# Minibinder variants against UPF0235 protein MGMSRv2__3006

A tryptophan in the target's last helix marked the binding site, alongside a strand rich in small residues and the N-terminal tail. The target was UPF0235 protein MGMSRv2__3006 from Alphaproteobacteria, and the binder had 76 residues.

Target sequence: MSQVPYSVTAQGLRVFIRLTPKGSRNKIDGLAAEADGGMVLKASVTAVPEDGKANAALIKMLAKEWRVAKSDFEIVAGATDRRKTVLISGDGAEMAARLDQWMAKRS

Starting binder: SSEEERAGRFILRLLRDDPRLYRRFRRLYRRNPRARRYFYELVRRMPRALVQYKRQKPRVFRWFFQSLMNEFEEQQ

The predicted pose of the binder on its target:
């Protein structure tokens, strides 16, 4: 089981998300373990799930929270699913270290 | 069930260094059947991984349990 909701790749950092659209607020809700043992980051957005609106709201929120340009984000799996994989292009190991520090501050 | 009780005690042992989180989990586990099922399955599938997670990333481990409990408490 991975203990983190991401995987370092040659292209950058792949982040595993469970997205809830049409929620009461835009927020990063926390962590969860999925049935397969995979770790995900839970997020909620107020945007509707249609026409990529929830995906765009997700990227906007993550970009602001992690201070990463929106153009560095791409949804590489699960574009129409609640469980998604988001790629942050760049130095994956550096971004992983930043997310570790960010997650450690959430408790 | 006795299996669910043992799983609850397993998690309580991991949380005993944080009395607030310990009491919060105990209350949730006792009162919320969906939470009890979820945490039971978590322990059944990956007991050693949970111990290792606490050792390696204790603050993220804390956030993980807080996150899960928040979800069940908000669904009430």
């Amino acid at each position: 089981m991975s203990q983190v909701p991401y995987s370092v790749t040659a292209q950058g950092l792949r982040v595993f998300i469970r997205l809830t659209p049409k929620g009461s607020r835009n927020k990063i809700d926390g962590l969860a373990a999925e049935a397969d043992g995979g770790m995900v980051l839970k997020a909620s957005v107020t945007a509707v799930p249609e026409d990529g609106k929830a995906n765009a709201a997700l990227i906007k929120m993550l970009a602001k929270e992690w201070r990463v340009a929106k153009s560095d984000f791409e949804i590489v799996a699960g574009a129409t699913d609640r469980r998604k994989t988001v790629l942050i292009s760049g130095d994956g190991a550096e971004m992983a270290a930043r997310l570790d520090q960010w997650m450690a501050k959430r408790s | 069930s006795s299996e669910e009780e043992r799983a609850g005690r397993f998690i309580l042992r991991l949380l005993r260094d944080d009395p607030r989180l310990y009491r919060r989990f105990r209350r949730l586990y006792r009162r919320n059947p969906r939470a009890r099922r979820y945490f039971y399955e978590l322990v059944r599938r990956m007991p050693r991984a949970l111990v290792q997670y606490k050792r390696q990333k204790p603050r993220v481990f804390r956030w993980f349990f807080q996150s899960l409990m928040n979800e069940f408490e908000e669904q009430q």

However plausible, all structures and binding effects here were computed, not measured. Each design was made from the running best, and residues belong to the binder unless marked as the target's.

## Y53->L

With Y53->L included, the binder was predicted to far outbind the start. In helix 4, tyrosine had touched target Q3 and M39 and hydrogen-bonded to the backbone of target Q3. Leucine kept only the packing against that glutamine, so the contacts did not explain the gain. The mutation was carried forward.

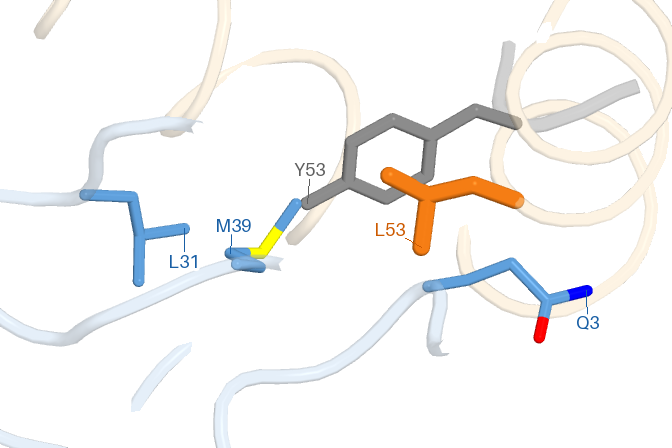
Y53->L, with the old side chain in gray, the new in orange, and target Q3, L31 and M39 in blue. Only one of the repeated predictions is pictured each time, with dashes for its possible hydrogen bonds; some don't hold up in repeat predictions, and the text doesn't count them.

## K57->R

Given K57->R, the model expected essentially unaltered binding. At this loop position, arginine preserved the contact with target V4 and the salt bridge to target D100, suggesting that either positive side chain could serve. Lysine stayed.

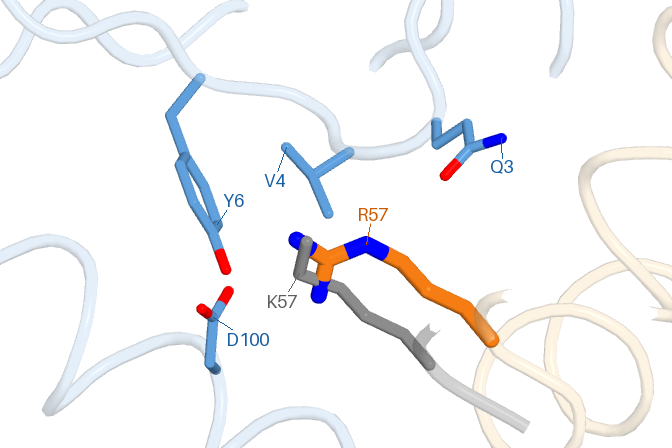
K57->R beside target Q3, V4, Y6 and D100.

## L42->W

In the model, L42->W made the binder far less sticky toward the target. The helix 3 leucine had only grazed target A33, and the variant could not be placed reliably. Tryptophan may have been too bulky for the available space.

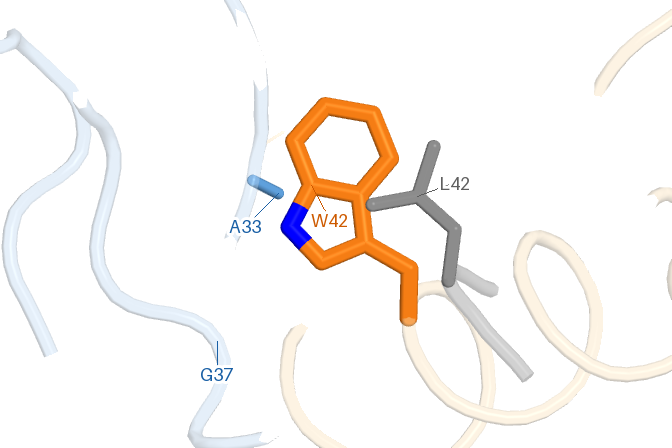
L42->W near target A33 and G37.

## L53->R

The predicted effect of L53->R on binding was strongly unfavorable. Leucine had rested against target Q3, whereas arginine yielded no dependable complex. A charge was perhaps unwelcome where both leucine and tyrosine had offered hydrophobic surface.

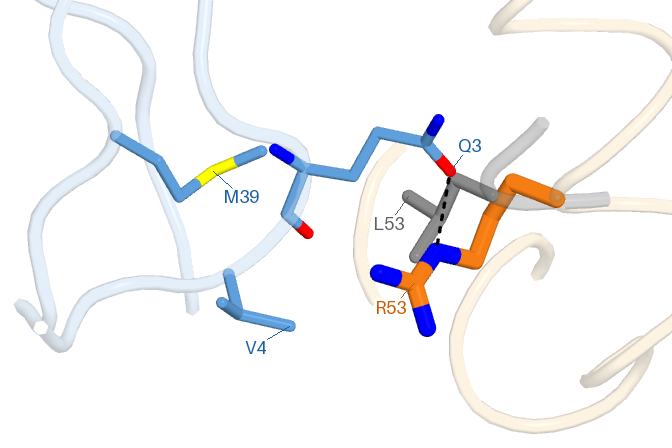
L53->R with target Q3, V4 and M39.

## R62->E, F64->M and E71->W

As long as it carried R62->E, F64->M and E71->W, the binder was expected to fall far short of the running best. These helix 5 positions had supplied, respectively, contact with target S107, aromatic packing on the target's strands, and salt bridges to target R18 and K42. No convincing binding mode emerged, and no single mutation could be blamed.

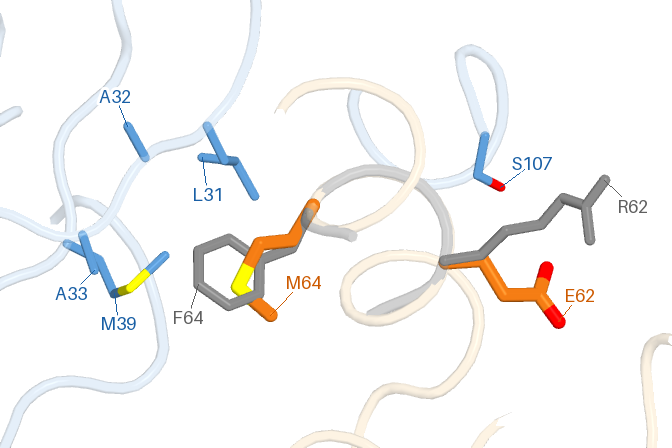
F64->M and R62->E with target L31, A32, A33, M39 and S107.

## S67->N

Given S67->N, the model expected greatly diminished binding. The helix 5 serine had sat against target G30 and L31, hydrogen-bonding to the latter's backbone. The variant's placement was uncertain, but so close an approach plausibly left no room for asparagine.

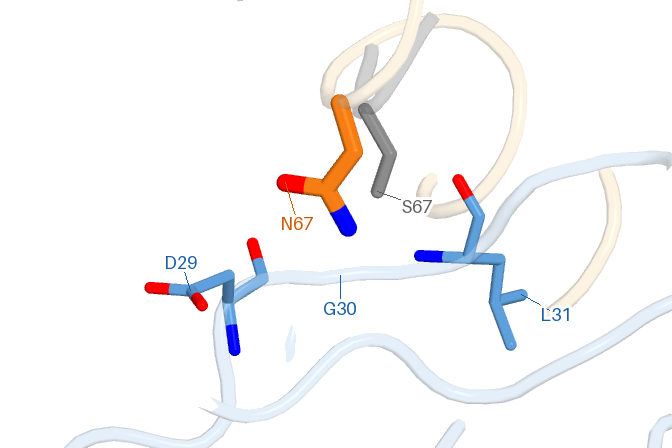
S67->N laid onto the earlier pose, beside target D29, G30 and L31.

## R45->P

R45->P rendered the modelled binder stickier and was carried forward. The loop arginine had hydrogen-bonded to the backbone of target E34 and A35, while proline made no lasting contact. Elsewhere, M46 gained target Q3 and Q52 gained target M1, as Y38 and L68 lost strand contacts. Proline's restricted backbone may have settled the loop in a shape suited to the target's tail.

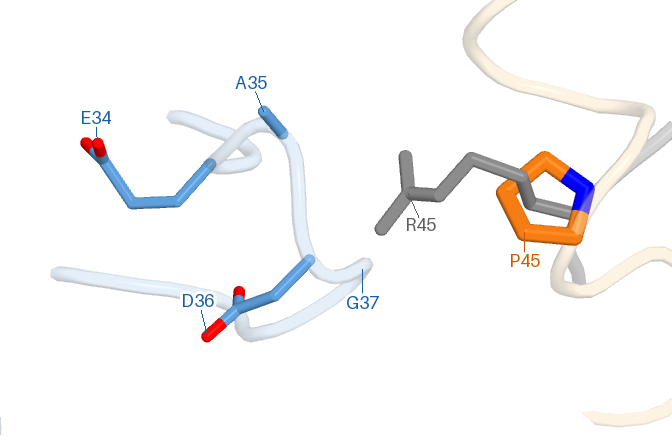
R45->P beside target E34, A35, D36 and G37.

## Q52->F, F64->V and S67->N

The computed effect of Q52->F, F64->V and S67->N was strongly unfavorable. The original residues had provided backbone hydrogen bonds to target M1 and L31 and a ring against the strands. No reliable complex remained. S67->N had already been costly alone, leaving the other mutations' share unknown.

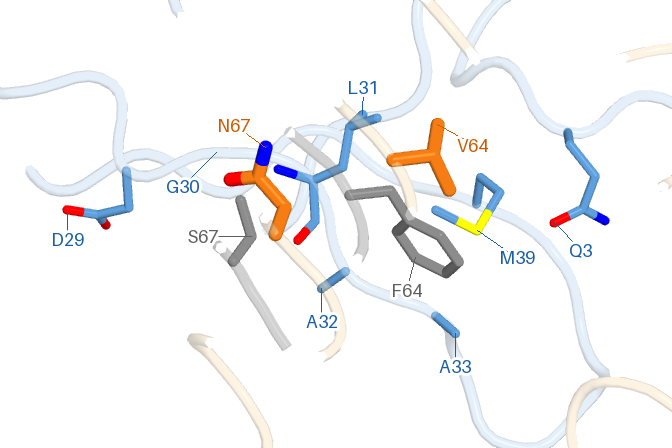
F64->V and S67->N with target G30, L31, A32, A33 and M39.

## K57->G, V60->L and F64->Y

With K57->G, V60->L and F64->Y, the binder was predicted to badly underperform the running best. Glycine removed the charge facing target D100, leucine added bulk by target M103, and tyrosine brought a hydroxyl to a hydrophobic patch. Any of these might have hurt, and there was no trustworthy pose to inspect.

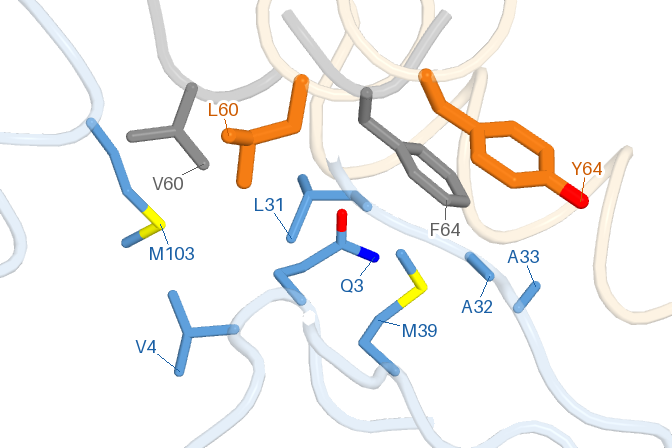
F64->Y and V60->L with target L31, A32, A33, M39 and M103.

## N32->D, Q52->E and K57->R

Given N32->D, Q52->E and K57->R, the model expected diminished binding. Loop position 32 had no stable target contact in either form, and R57 kept the salt bridge. In helix 4, E52 lost glutamine's hold on target M1, possibly because glutamate cannot donate a side-chain hydrogen bond, though its effect was not isolated.

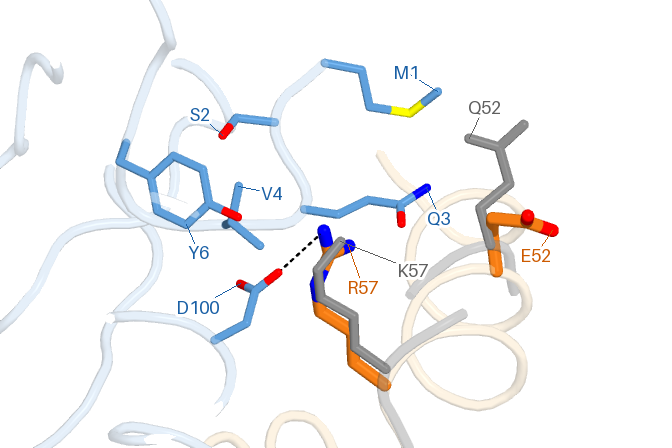
K57->R and Q52->E with target M1, Q3, V4 and D100.

## A49->L

A49->L left the modelled binder much less sticky. The helix 4 alanine had only brushed the target's tail. Leucine packed against target M1, while Q52 lost that residue and M46 lost target Q3. The larger side chain seemed to displace its neighbors' interactions, and new hydrogen bonds to target Q3 did not compensate.

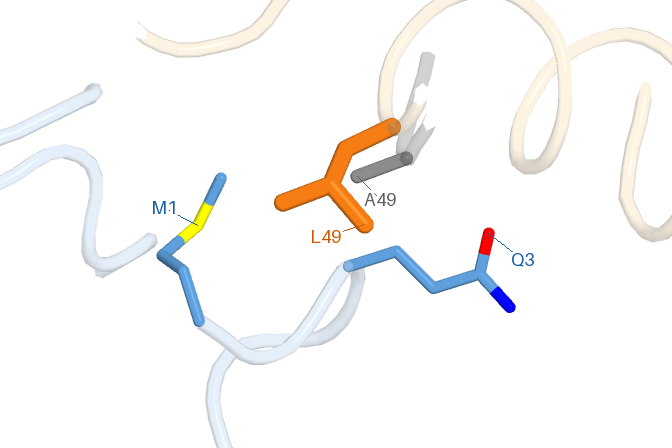
A49->L beside target M1 and Q3.

## W63->F

The predicted effect of W63->F was unfavorable. The helix 5 tryptophan had nestled between target G30, L31 and L41 on the strands and target W102, M103, R106 and S107 at the C terminus. Phenylalanine kept all but target L41, suggesting that the smaller ring filled the pocket less completely. Some tail contacts also disappeared.

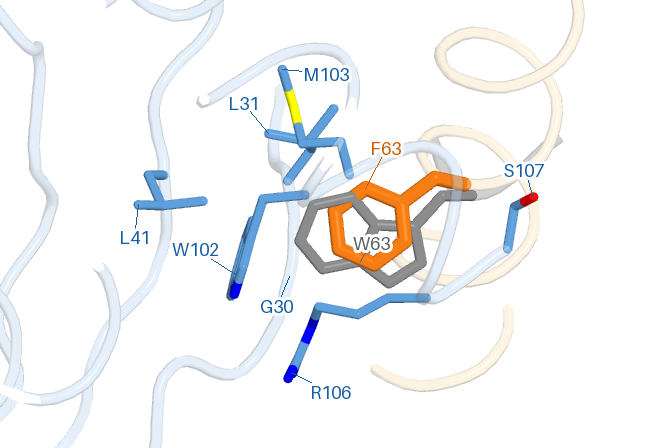
W63->F among target G30, L31, L41, W102, M103, R106 and S107.

## M46->N, Q52->E and L68->Q

Carrying M46->N, Q52->E and L68->Q, the binder was expected to trail far behind the running best. Loop residue 46 lost target Q3, and residue 52 shifted onto it from target M1. In helix 5, Q68 gained a hydrogen bond to the backbone of target L31. Disturbed tail contacts may have outweighed that addition.

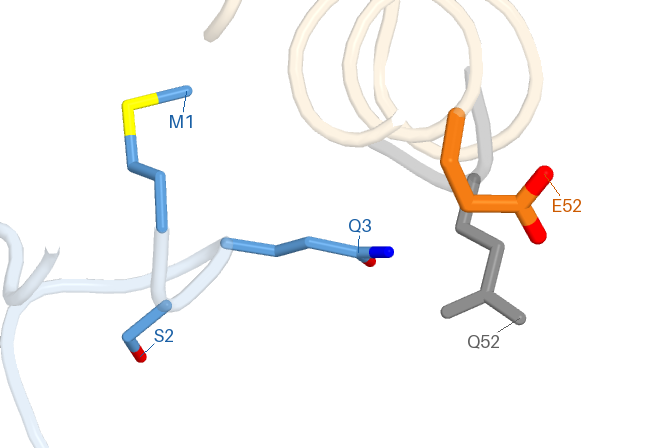
Q52->E beside target M1, S2 and Q3.

## Q52->I

Given Q52->I, the model expected sharply diminished binding. Glutamine had both touched target M1 and hydrogen-bonded to its backbone. Isoleucine's branched, nonpolar side chain could not supply that bond, a possible reason why no credible pose emerged.

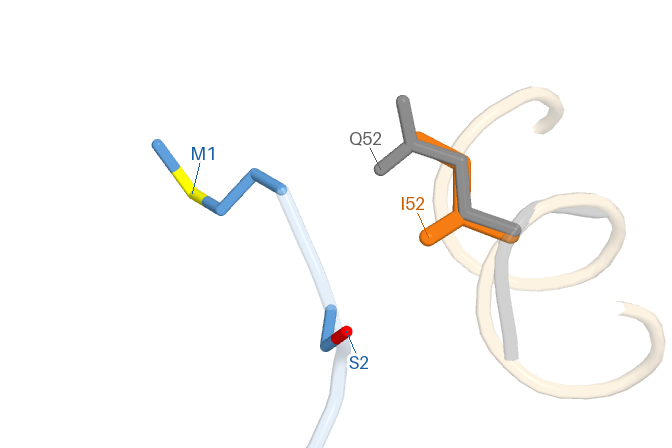
Q52->I laid onto the earlier pose, beside target M1 and S2.

## F64->S

In the prediction, F64->S rendered the binder far less sticky. Phenylalanine had covered target L31, A32, A33 and M39, whereas serine scarcely reached the first of them. A small polar residue probably left this hydrophobic patch poorly buried.

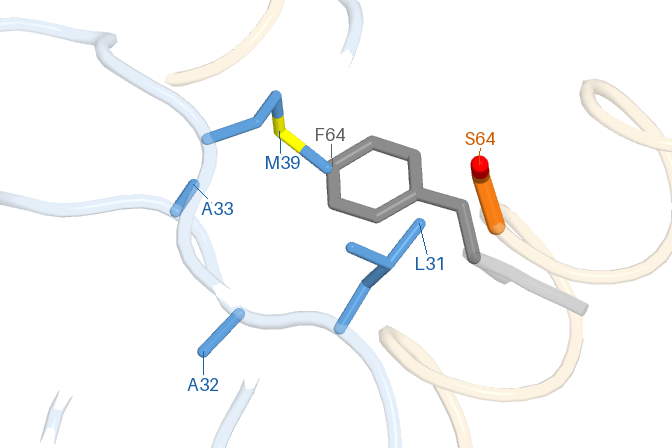
F64->S with target L31, A32, A33 and M39.

## R59->G, F65->M and E71->D

The computed effect of R59->G, F65->M and E71->D was favorable, and all three helix 5 mutations were kept. Glycine gave up arginine's packing against target A104, and position 65 still had no persistent target contact. Aspartate retained the salt bridge to target K42 but not R18. The contacts did not account for the gain, which belonged to the set as a whole.

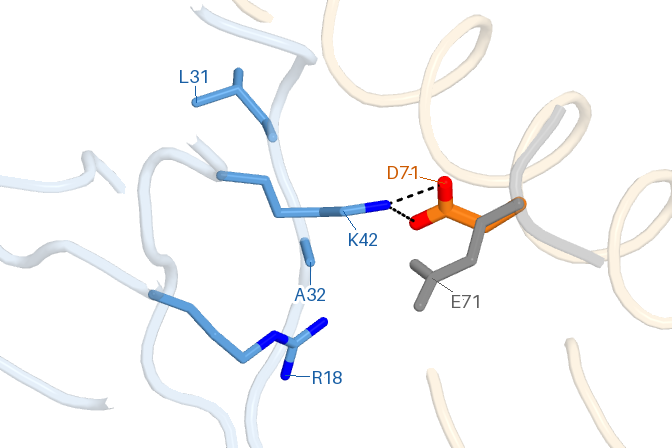
E71->D with target R18, L31, A32 and K42.

## G59->Y

With G59->Y included, the binder was predicted to fall far below the running best. Tyrosine restored packing against target A104, which glycine had hardly reached. Arginine had also fitted there, so neither bulk alone nor the contacts explained so large a loss.

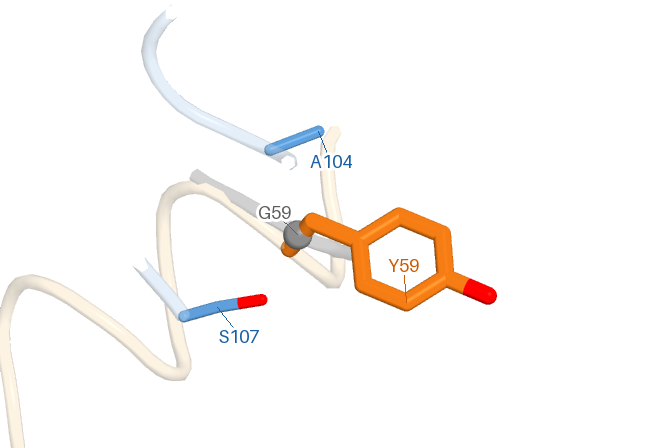
G59->Y beside target A104 and S107.

## L53->Y

Given L53->Y, the model expected roughly unaltered binding, and leucine stayed. Tyrosine added contacts with target M1 and M39 and a hydrogen bond to the backbone of target Q3, while K57 and F64 each lost some packing. Leucine's earlier advantage apparently depended on the surrounding sequence.

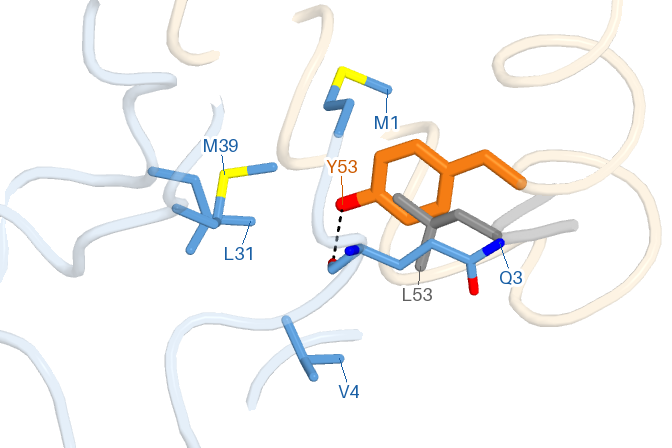
L53->Y with target M1, Q3, V4, L31 and M39.

## The overall best and what the target favored

The best design combined Y53->L, R45->P, R59->G, F65->M and E71->D. It had a confidently modelled interface and was predicted to bind far better than the start.

Final binder: SSEEERAGRFILRLLRDDPRLYRRFRRLYRRNPRARRYFYELVRPMPRALVQLKRQKPGVFRWFMQSLMNDFEEQQ

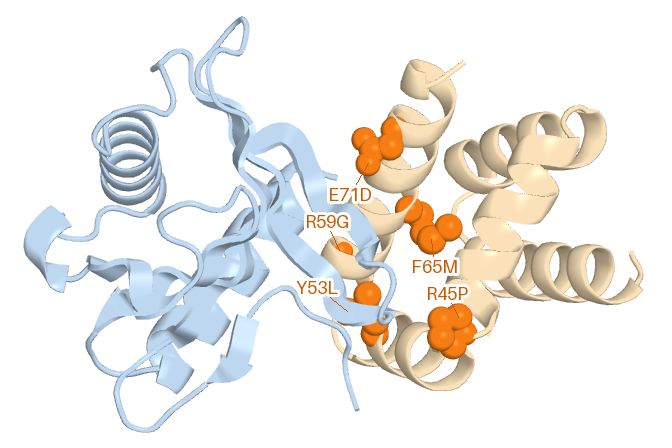
The final complex, with the target in pale blue, the binder in pale orange, and side chains differing from the start as orange spheres.

The predictions favored an interface carried by helix 5: tryptophan at 63 in the pocket beside target W102, phenylalanine at 64 over the hydrophobic strands, and a small hydrogen-bonding serine at 67. V60 and Q66 added contacts with target M103 and S107. Salt bridges flanked this core, from lysine or arginine at 57 to target D100 and from an acidic residue at 71 to target K42.

Near the target's tail, the predictions favored proline at 45, alanine at 49, glutamine at 52 and leucine at 53, where tyrosine also served in the final background. They argued against smaller side chains at 63 or 64, larger ones at 42, 49 or 67, isoleucine at 52, arginine at 53 and tyrosine at 59.